# Fitting a nanobody to the strands and turns of a putative porin

The site on this putative porin from Burkholderiaceae posed a mixed chemical problem. Its strands and short turns placed nonpolar side chains beside charged ones and exposed backbone groups, so a binder had to cover greasy surface without leaving buried polar atoms unpaired.

Target sequence: MFNAGASYAIGANRIWLAFHTENLTHTPKYLQHDVYQISDSYQLSPFALLSLMYGYAHDRTGAGNNAQQLGLLFEYSLSKSTELYSAAGFIQNRNKAAYTLSGTAYSGLATTPGTDTRGIGVGLVHKF

Starting nanobody: QVQLVESGGGLVQAGGSLRLSCAASGRTFSLYTMGWFRQAPGKEREFVAAILSNGDTTYYADSVKGRFTISRDNAKNTVYLQMNSLKPEDTAVYYCAASDESYRRLGIADAYDYWGQGTQVTVSS

Co-folded model of the target and the binder:
Amino acid sequence: MFNAGASYAIGANRIWLAFHTENLTHTPKYLQHDVYQISDSYQLSPFALLSLMYGYAHDRTGAGNNAQQLGLLFEYSLSKSTELYSAAGFIQNRNKAAYTLSGTAYSGLATTPGTDTRGIGVGLVHKF
Amino acid sequence: QVQLVESGGGLVQAGGSLRLSCAASGRTFSLYTMGWFRQAPGKEREFVAAILSNGDTTYYADSVKGRFTISRDNAKNTVYLQMNSLKPEDTAVYYCAASDESYRRLGIADAYDYWGQGTQVTVSS
């Protein structure tokens, strides 16, 4: 398992790039993938942030279990430890891919292989 | 590690102007987001303005937008707050603050790591 990431700030934007590779080969094996992500976070105000992300999962097994994701996130900070959020997302799964929307609003949505998933959520995060 | 010292406060009549300065120590000033906060007696510290480390990107509290201008001079390690059209409601201790990458929480005082001692601004009618 290997993860790499970088970010670069341009004015009110911060662009993120991320790469993840997984090579589970012991029994039961079956997760050999490369995941590519790009996102931008735009500072709308002193308290509000709007983010857009795109992700692509490439299946290295040859089985074509690929996926792509598009996501939108709005965050509004109430304090250092508390924020409100609203999120929307879409995942397209190919063949037997079963990638799910991640984040506090989406848990457990796309568990059936090869199923597209859409989601919207709102919530509050408080860090103790 | 970073020390901030505000100056330029004082007593001014309503409608007048003041320019606050905040001198920062340290060779990494150009990497910090800089902010101004203020605290009136009996009130919580509130956000006034911020300027990002990437130069000219600025944010203002609604109550000061159009009247106050934040700027920075990285060669002098200094951030400024030009305050025009001052009102008695602007009376407060003004604080300079710095954060190394808390861009998500520009308006949240607790997100800033370094603070100056403050400078008093008093606006009389």

All structures and binding effects here came from computation and remain to be checked at the bench. Numbering is sequential along each chain, not by an antibody scheme. Each design was compared with its parent, the best sequence up to that point.

## Y59→H and G107→Y

When introduced into the starting nanobody, Y59→H and G107→Y were predicted to impair binding severely. In CDR2, Y59 had rested against target Q43, S45 and P46 and hydrogen-bonded to the Q43 backbone. In CDR3, G107 had made a backbone-to-backbone hydrogen bond with target P46. The variant could not be placed reliably. Histidine may have fallen short, or tyrosine crowded the turn.

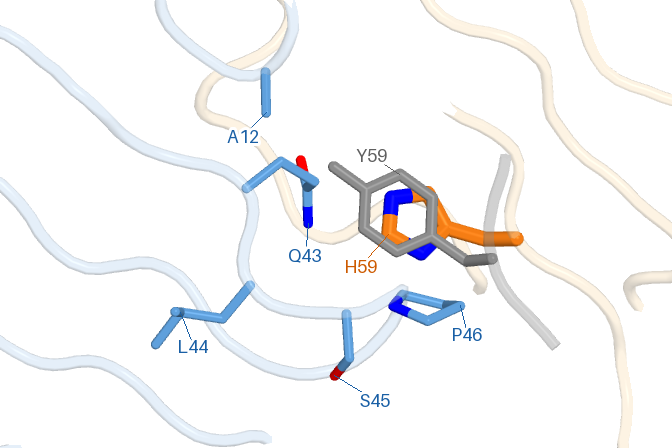
Y59→H near target Q43, S45 and P46, with the old side chain in gray, the new one in orange and target residues in blue. Only one of the repeated predictions is pictured each time, with dashes for its possible hydrogen bonds; a bond that most other predictions lack is treated as absent in the text.

## L52→D and R104→S

If tested, L52→D with R104→S was expected to come out behind the parent. Binder L52 had only grazed target G11 and A12, while R104 had lain against target L49 and formed a salt bridge with E75. No dependable complex emerged. Serine probably could replace neither arginine's reach nor its charge, though the aspartate may also have hurt.

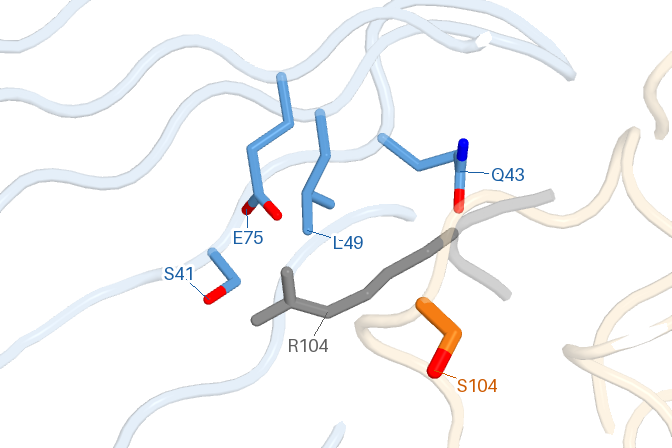
R104→S beside target Q43, L49 and E75.

## Y103→L and L106→R

The sequence containing Y103→L and L106→R was modelled as binding far more loosely. Binder Y103 had bonded to target Q43 through its backbone, which leucine could also offer. Binder L106 had nestled against target Q43 and P46 and bonded to the P46 backbone. Putting a charge there seemed the likelier problem, but there was no trustworthy structure to check.

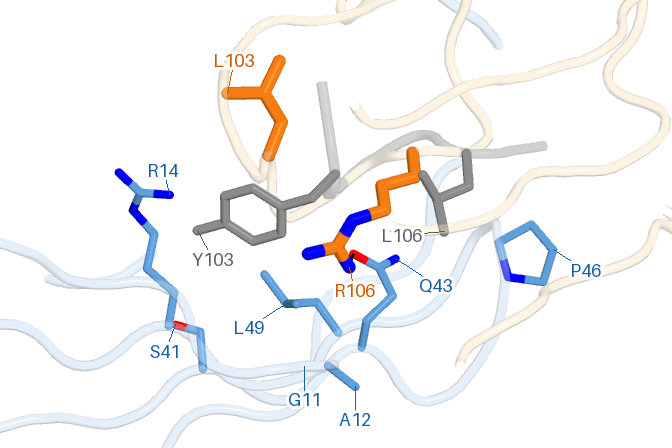
L106→R and Y103→L near target Q43, P46 and L49.

## N54→S and D110→E

With N54→S and D110→E made, the nanobody was predicted to bind better. Where N54 had only brushed target G11, S54 contacted target A9 and hydrogen-bonded to the G11 backbone. E110 settled against target K80, which D110 had scarcely reached, although binder R104 left target L49.

A smaller residue probably let CDR2 approach the turn, while glutamate's extra methylene extended its reach. Neither was tested alone, and both passed into the new parent.

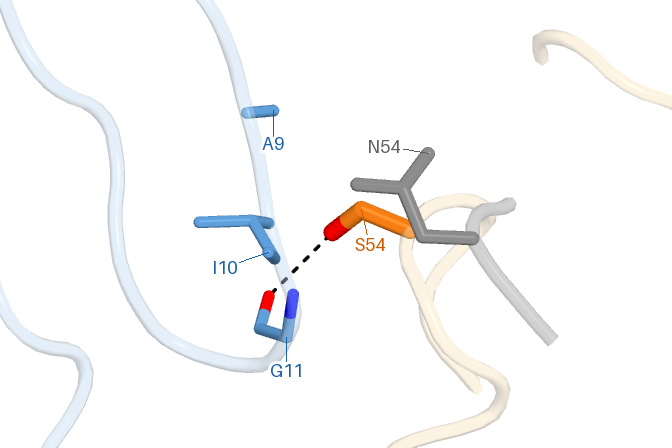
N54→S beside target A9, I10 and G11.

## R104→Y and E110→D

Introducing R104→Y and E110→D impaired computed binding. In this parent, R104 had hydrogen-bonded to the target A12 backbone, leaned on target Q43 and bonded to it through its own backbone. E110 had touched target K80. The variant's placement was uncertain, so losing the arginine could not be separated from shortening the acid.

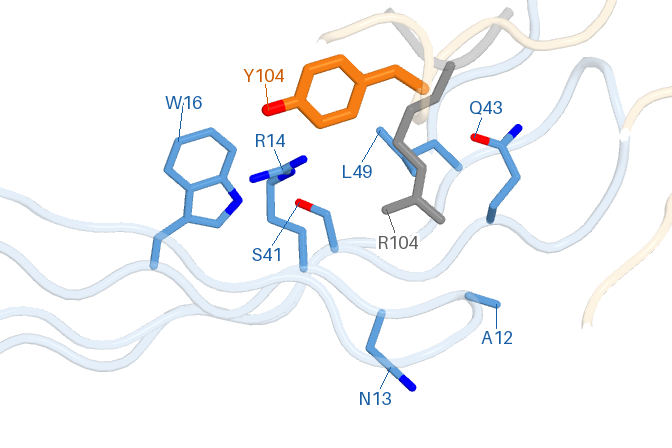
R104→Y near target A12, Q43 and L49.

## L52→Y and Y103→K

In a test, L52→Y with Y103→K was expected to finish about level with the parent. Y52 gained contact with target G11 and a hydrogen bond to Q43, while position 103 stayed disengaged. Binder T57 met target G11 and A12, and binder R104 regained target L49. However, binder S54 lost target A9 and a hydrogen bond to G11. The gains and losses apparently cancelled, and the parent was kept.

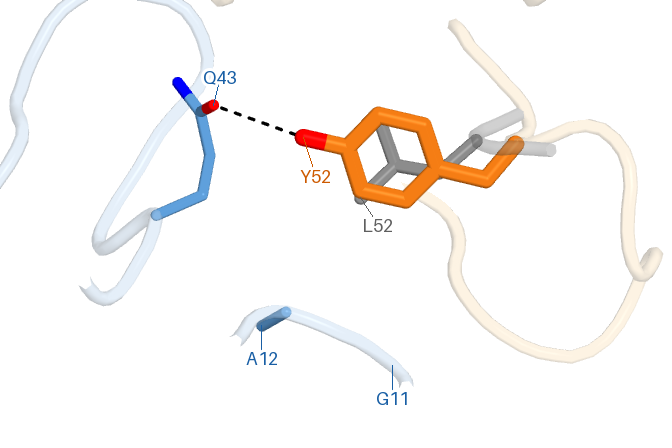
L52→Y beside target G11, A12 and Q43.

## G107→Y and E110→W

The sequence carrying G107→Y and E110→W was predicted to bind much more loosely. G107 had bonded to the target P46 backbone, and E110 had rested on target K80. No credible bound arrangement was found. A ring replacing glycine could have obstructed the close backbone approach, and tryptophan removed a negative charge beside the lysine.

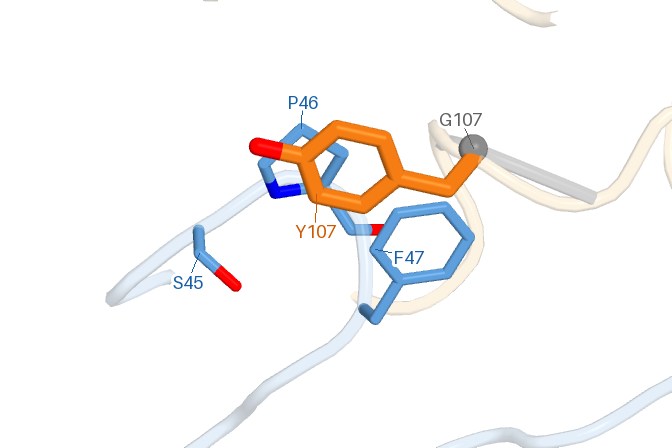
G107→Y near target S45, P46 and F47, with the variant laid onto the parent's pose.

## R105→Y and L106→Q

Making R105→Y and L106→Q was expected to leave binding far worse. Binder R105 had hydrogen-bonded to target S77 and the backbones of S79 and K80, and binder L106 had covered target Q43 and P46. The new contacts were unresolved. Tyrosine probably could not reproduce arginine's spread of hydrogen-bond donors, and glutamine offered the proline a more polar neighbor.

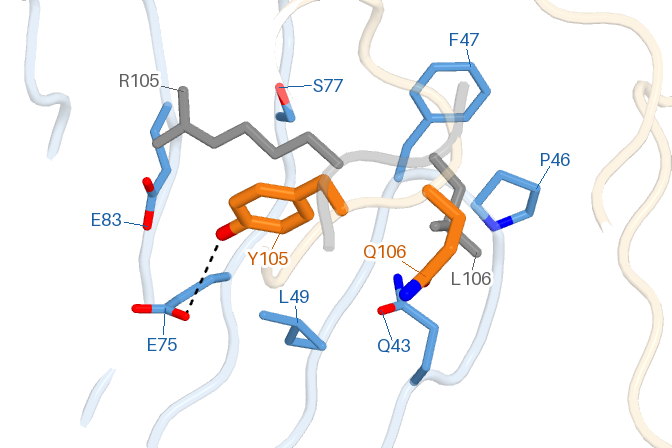
R105→Y and L106→Q near target Q43, P46, S77 and E83.

## Y103→I and R104→W

When introduced together, Y103→I and R104→W improved predicted binding. R104 had engaged target A12 and Q43. W104 kept the backbone hydrogen bond to Q43 and spread across target F47, A48, L49, E75, Y76, S77 and E83. I103 only skimmed target Q43, where Y103 had made no lasting contact.

The broad indole plausibly suited this patch because it could cover both nonpolar residues and the carbon portions of polar ones. Isoleucine's share was not isolated, and both substitutions were carried forward.

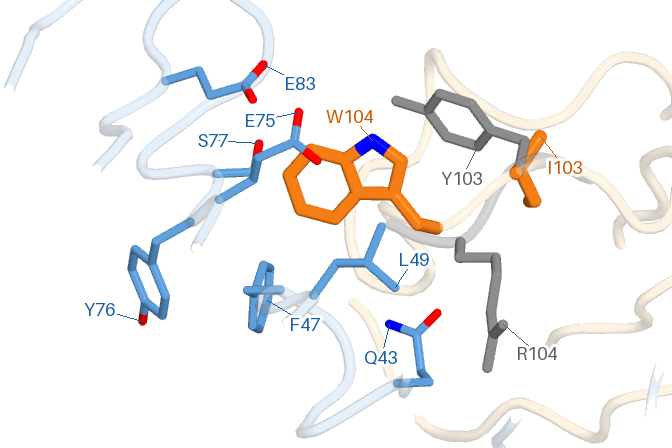
R104→W and Y103→I with target Q43, F47, L49, E75, Y76, S77 and E83.

## L52→W and W104→E

If tested, L52→W with W104→E was expected to fall far behind the new parent. Glutamate removed the indole's broad coverage and may have been repelled by target E75 and E83. Tryptophan at 52 also added bulk where leucine had just reached target G11 and A12. Without a reliable complex, these explanations remained inferences.

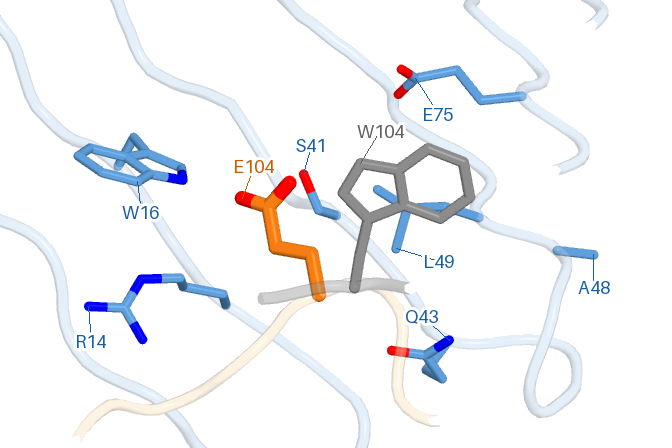
W104→E near target Q43, A48, L49 and E75.

## Y59→Q and G107→R

The sequence with Y59→Q and G107→R bound far more loosely in the prediction. Y59 and G107 had both held target P46, one through packing and the other through its backbone. The variant had no convincing placement. Glutamine lacked tyrosine's flat face, and arginine probably needed more room than the glycine site allowed.

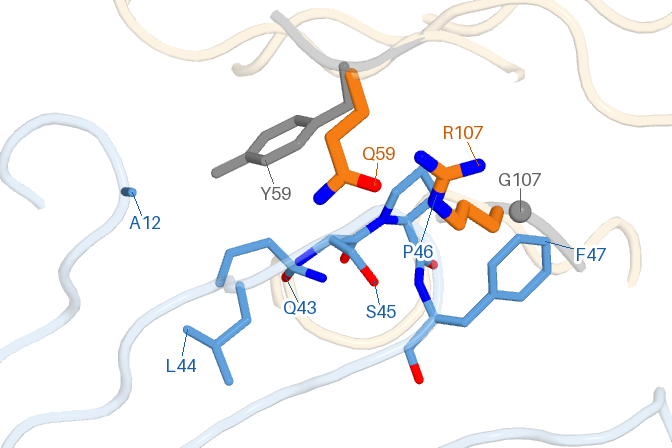
Y59→Q and G107→R near target Q43, S45 and P46, with the variant laid onto the parent's pose.

## S54→Q and E110→D

Once S54→Q and E110→D were made, the nanobody was predicted to bind worse. S54 had fitted against target A9, I10 and G11, but Q54 made no consistent contact. E110 had formed a salt bridge with target K80, which D110 hardly reached. Binder R105 gained bonds to target S77 and E83, while binder W104 and I108 lost some packing. Glutamine seemed too long for its site and aspartate too short.

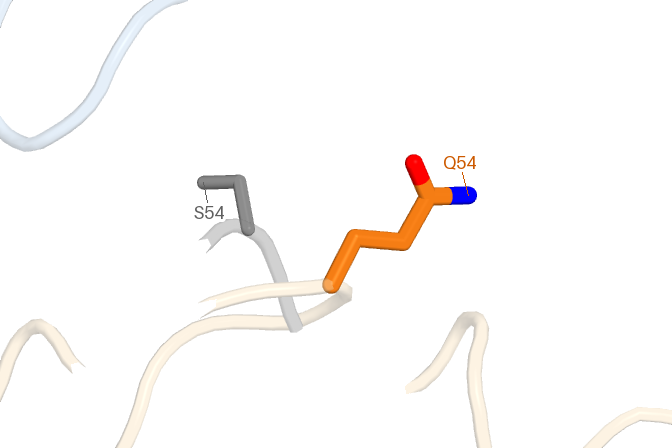
S54→Q with the parent laid onto the new pose and no target residue close enough to draw.

## S54→P and L106→D

Introducing S54→P and L106→D sharply impaired modelled binding. S54 had hydrogen-bonded to target G11, and L106 had pressed against target Q43 and P46. No bound geometry could be trusted. Proline lacks serine's hydrogen-bond donors, and burying aspartate in leucine's place would probably have carried a heavy desolvation cost.

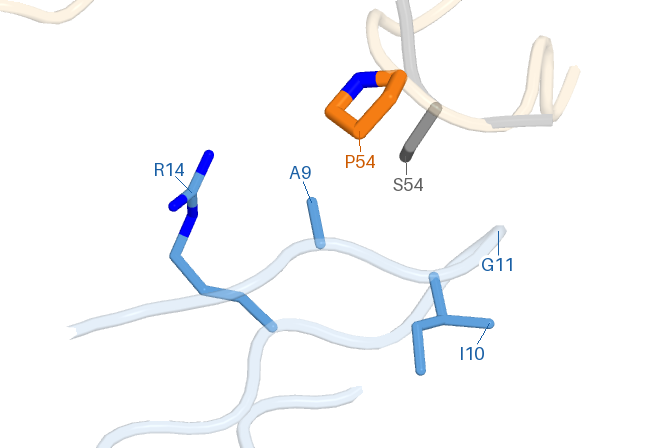
S54→P near target A9, I10 and G11, with the variant laid onto the parent's pose.

## S54→G and G107→L

Put to a test, S54→G with G107→L was expected to trail the parent by a wide margin. The pair removed the hydroxyl near target G11 and added bulk where G107 had bonded to target P46. The complex was again unresolved. Like tyrosine and arginine, leucine may have crowded position 107, although each came with another substitution.

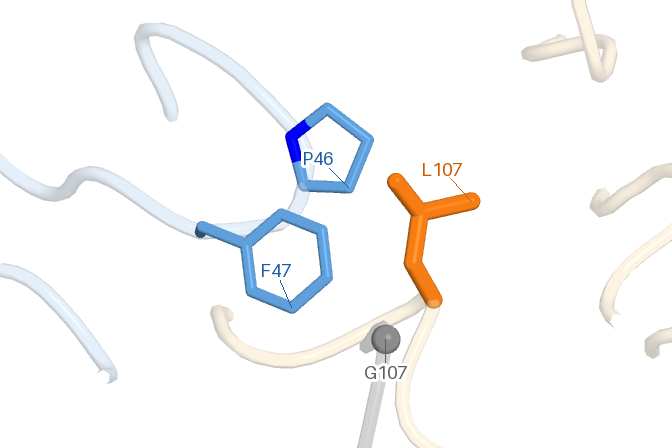
G107→L beside target P46 and F47.

## L52→A and E101→D

The sequence containing L52→A and E101→D was computed to bind more loosely. E101's salt bridge with target R14 dwindled to a glancing contact, and A52 lost leucine's light touch on target G11 and A12. Binder S54 and Y59 also lost hydrogen bonds to the backbones of target G11 and Q43, respectively. Aspartate was probably too short, and leucine may have helped support CDR2.

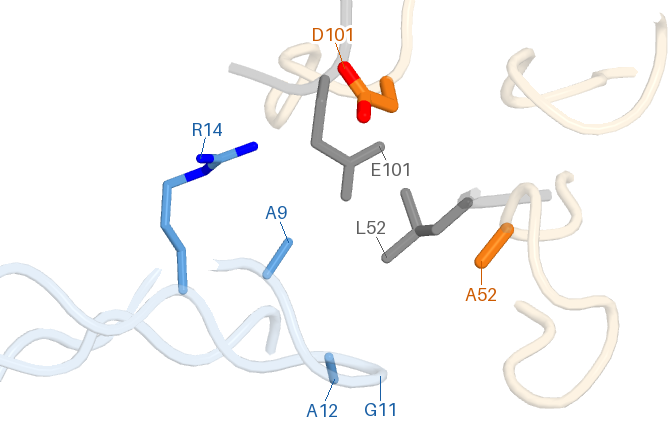
E101→D and L52→A near target G11, A12 and R14.

## T28→G and A111→E

With T28→G and A111→E made, the nanobody was expected to bind better. Neither position 28 in CDR1 nor 111 in CDR3 held a steady contact with the target, before or after. Elsewhere, binder S54 gained a backbone-to-backbone hydrogen bond with target G11, and binder I108 lost target S77. The contacts did not clearly explain the improvement, and both substitutions were kept.

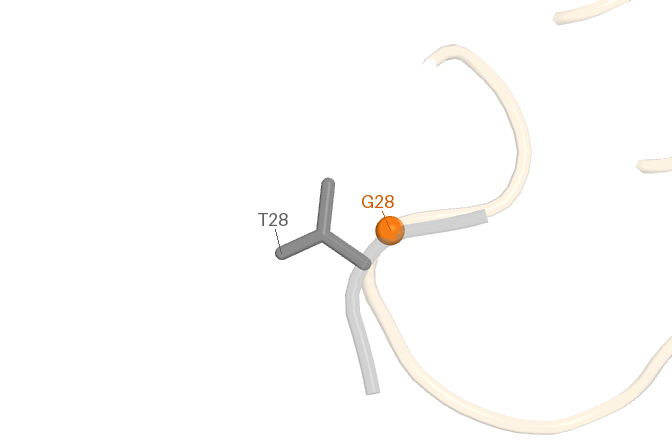
T28→G, with no target residue close enough to draw.

## What this target wanted from a binder

The best design combined T28→G, N54→S, Y103→I, R104→W, D110→E and A111→E. It was predicted to bind far better than the start, with moderate confidence in its interface.

Final nanobody: QVQLVESGGGLVQAGGSLRLSCAASGRGFSLYTMGWFRQAPGKEREFVAAILSSGDTTYYADSVKGRFTISRDNAKNTVYLQMNSLKPEDTAVYYCAASDESIWRLGIAEEYDYWGQGTQVTVSS

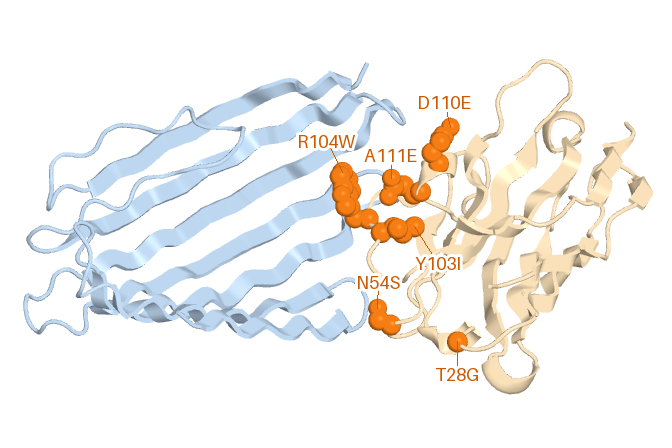
The final complex, with the target in pale blue, the binder in pale orange and side chains that differ from the start as orange spheres.

The predictions favored a grip around target P46, built from aromatic binder F47 and Y59, nonpolar L106 and glycine at 107. Beside it, they favored tryptophan at 104 across the patch around target L49 and E75, with binder R105 bonding to the target K80 backbone and binder I108 against target F47. At the edges, they preferred a small serine at 54 by target G11, and glutamates at 101 and 110, long enough to reach target R14 and K80, although the R14 salt bridge was not evident in the final model.

They disfavored designs with bulk at 107, polar or charged residues at 106, an acid at 104, shortened acids at 101 or 110, or replacements for binder Y59, S54 or R105. Because substitutions always came in pairs, each of these single-position preferences remained an inference.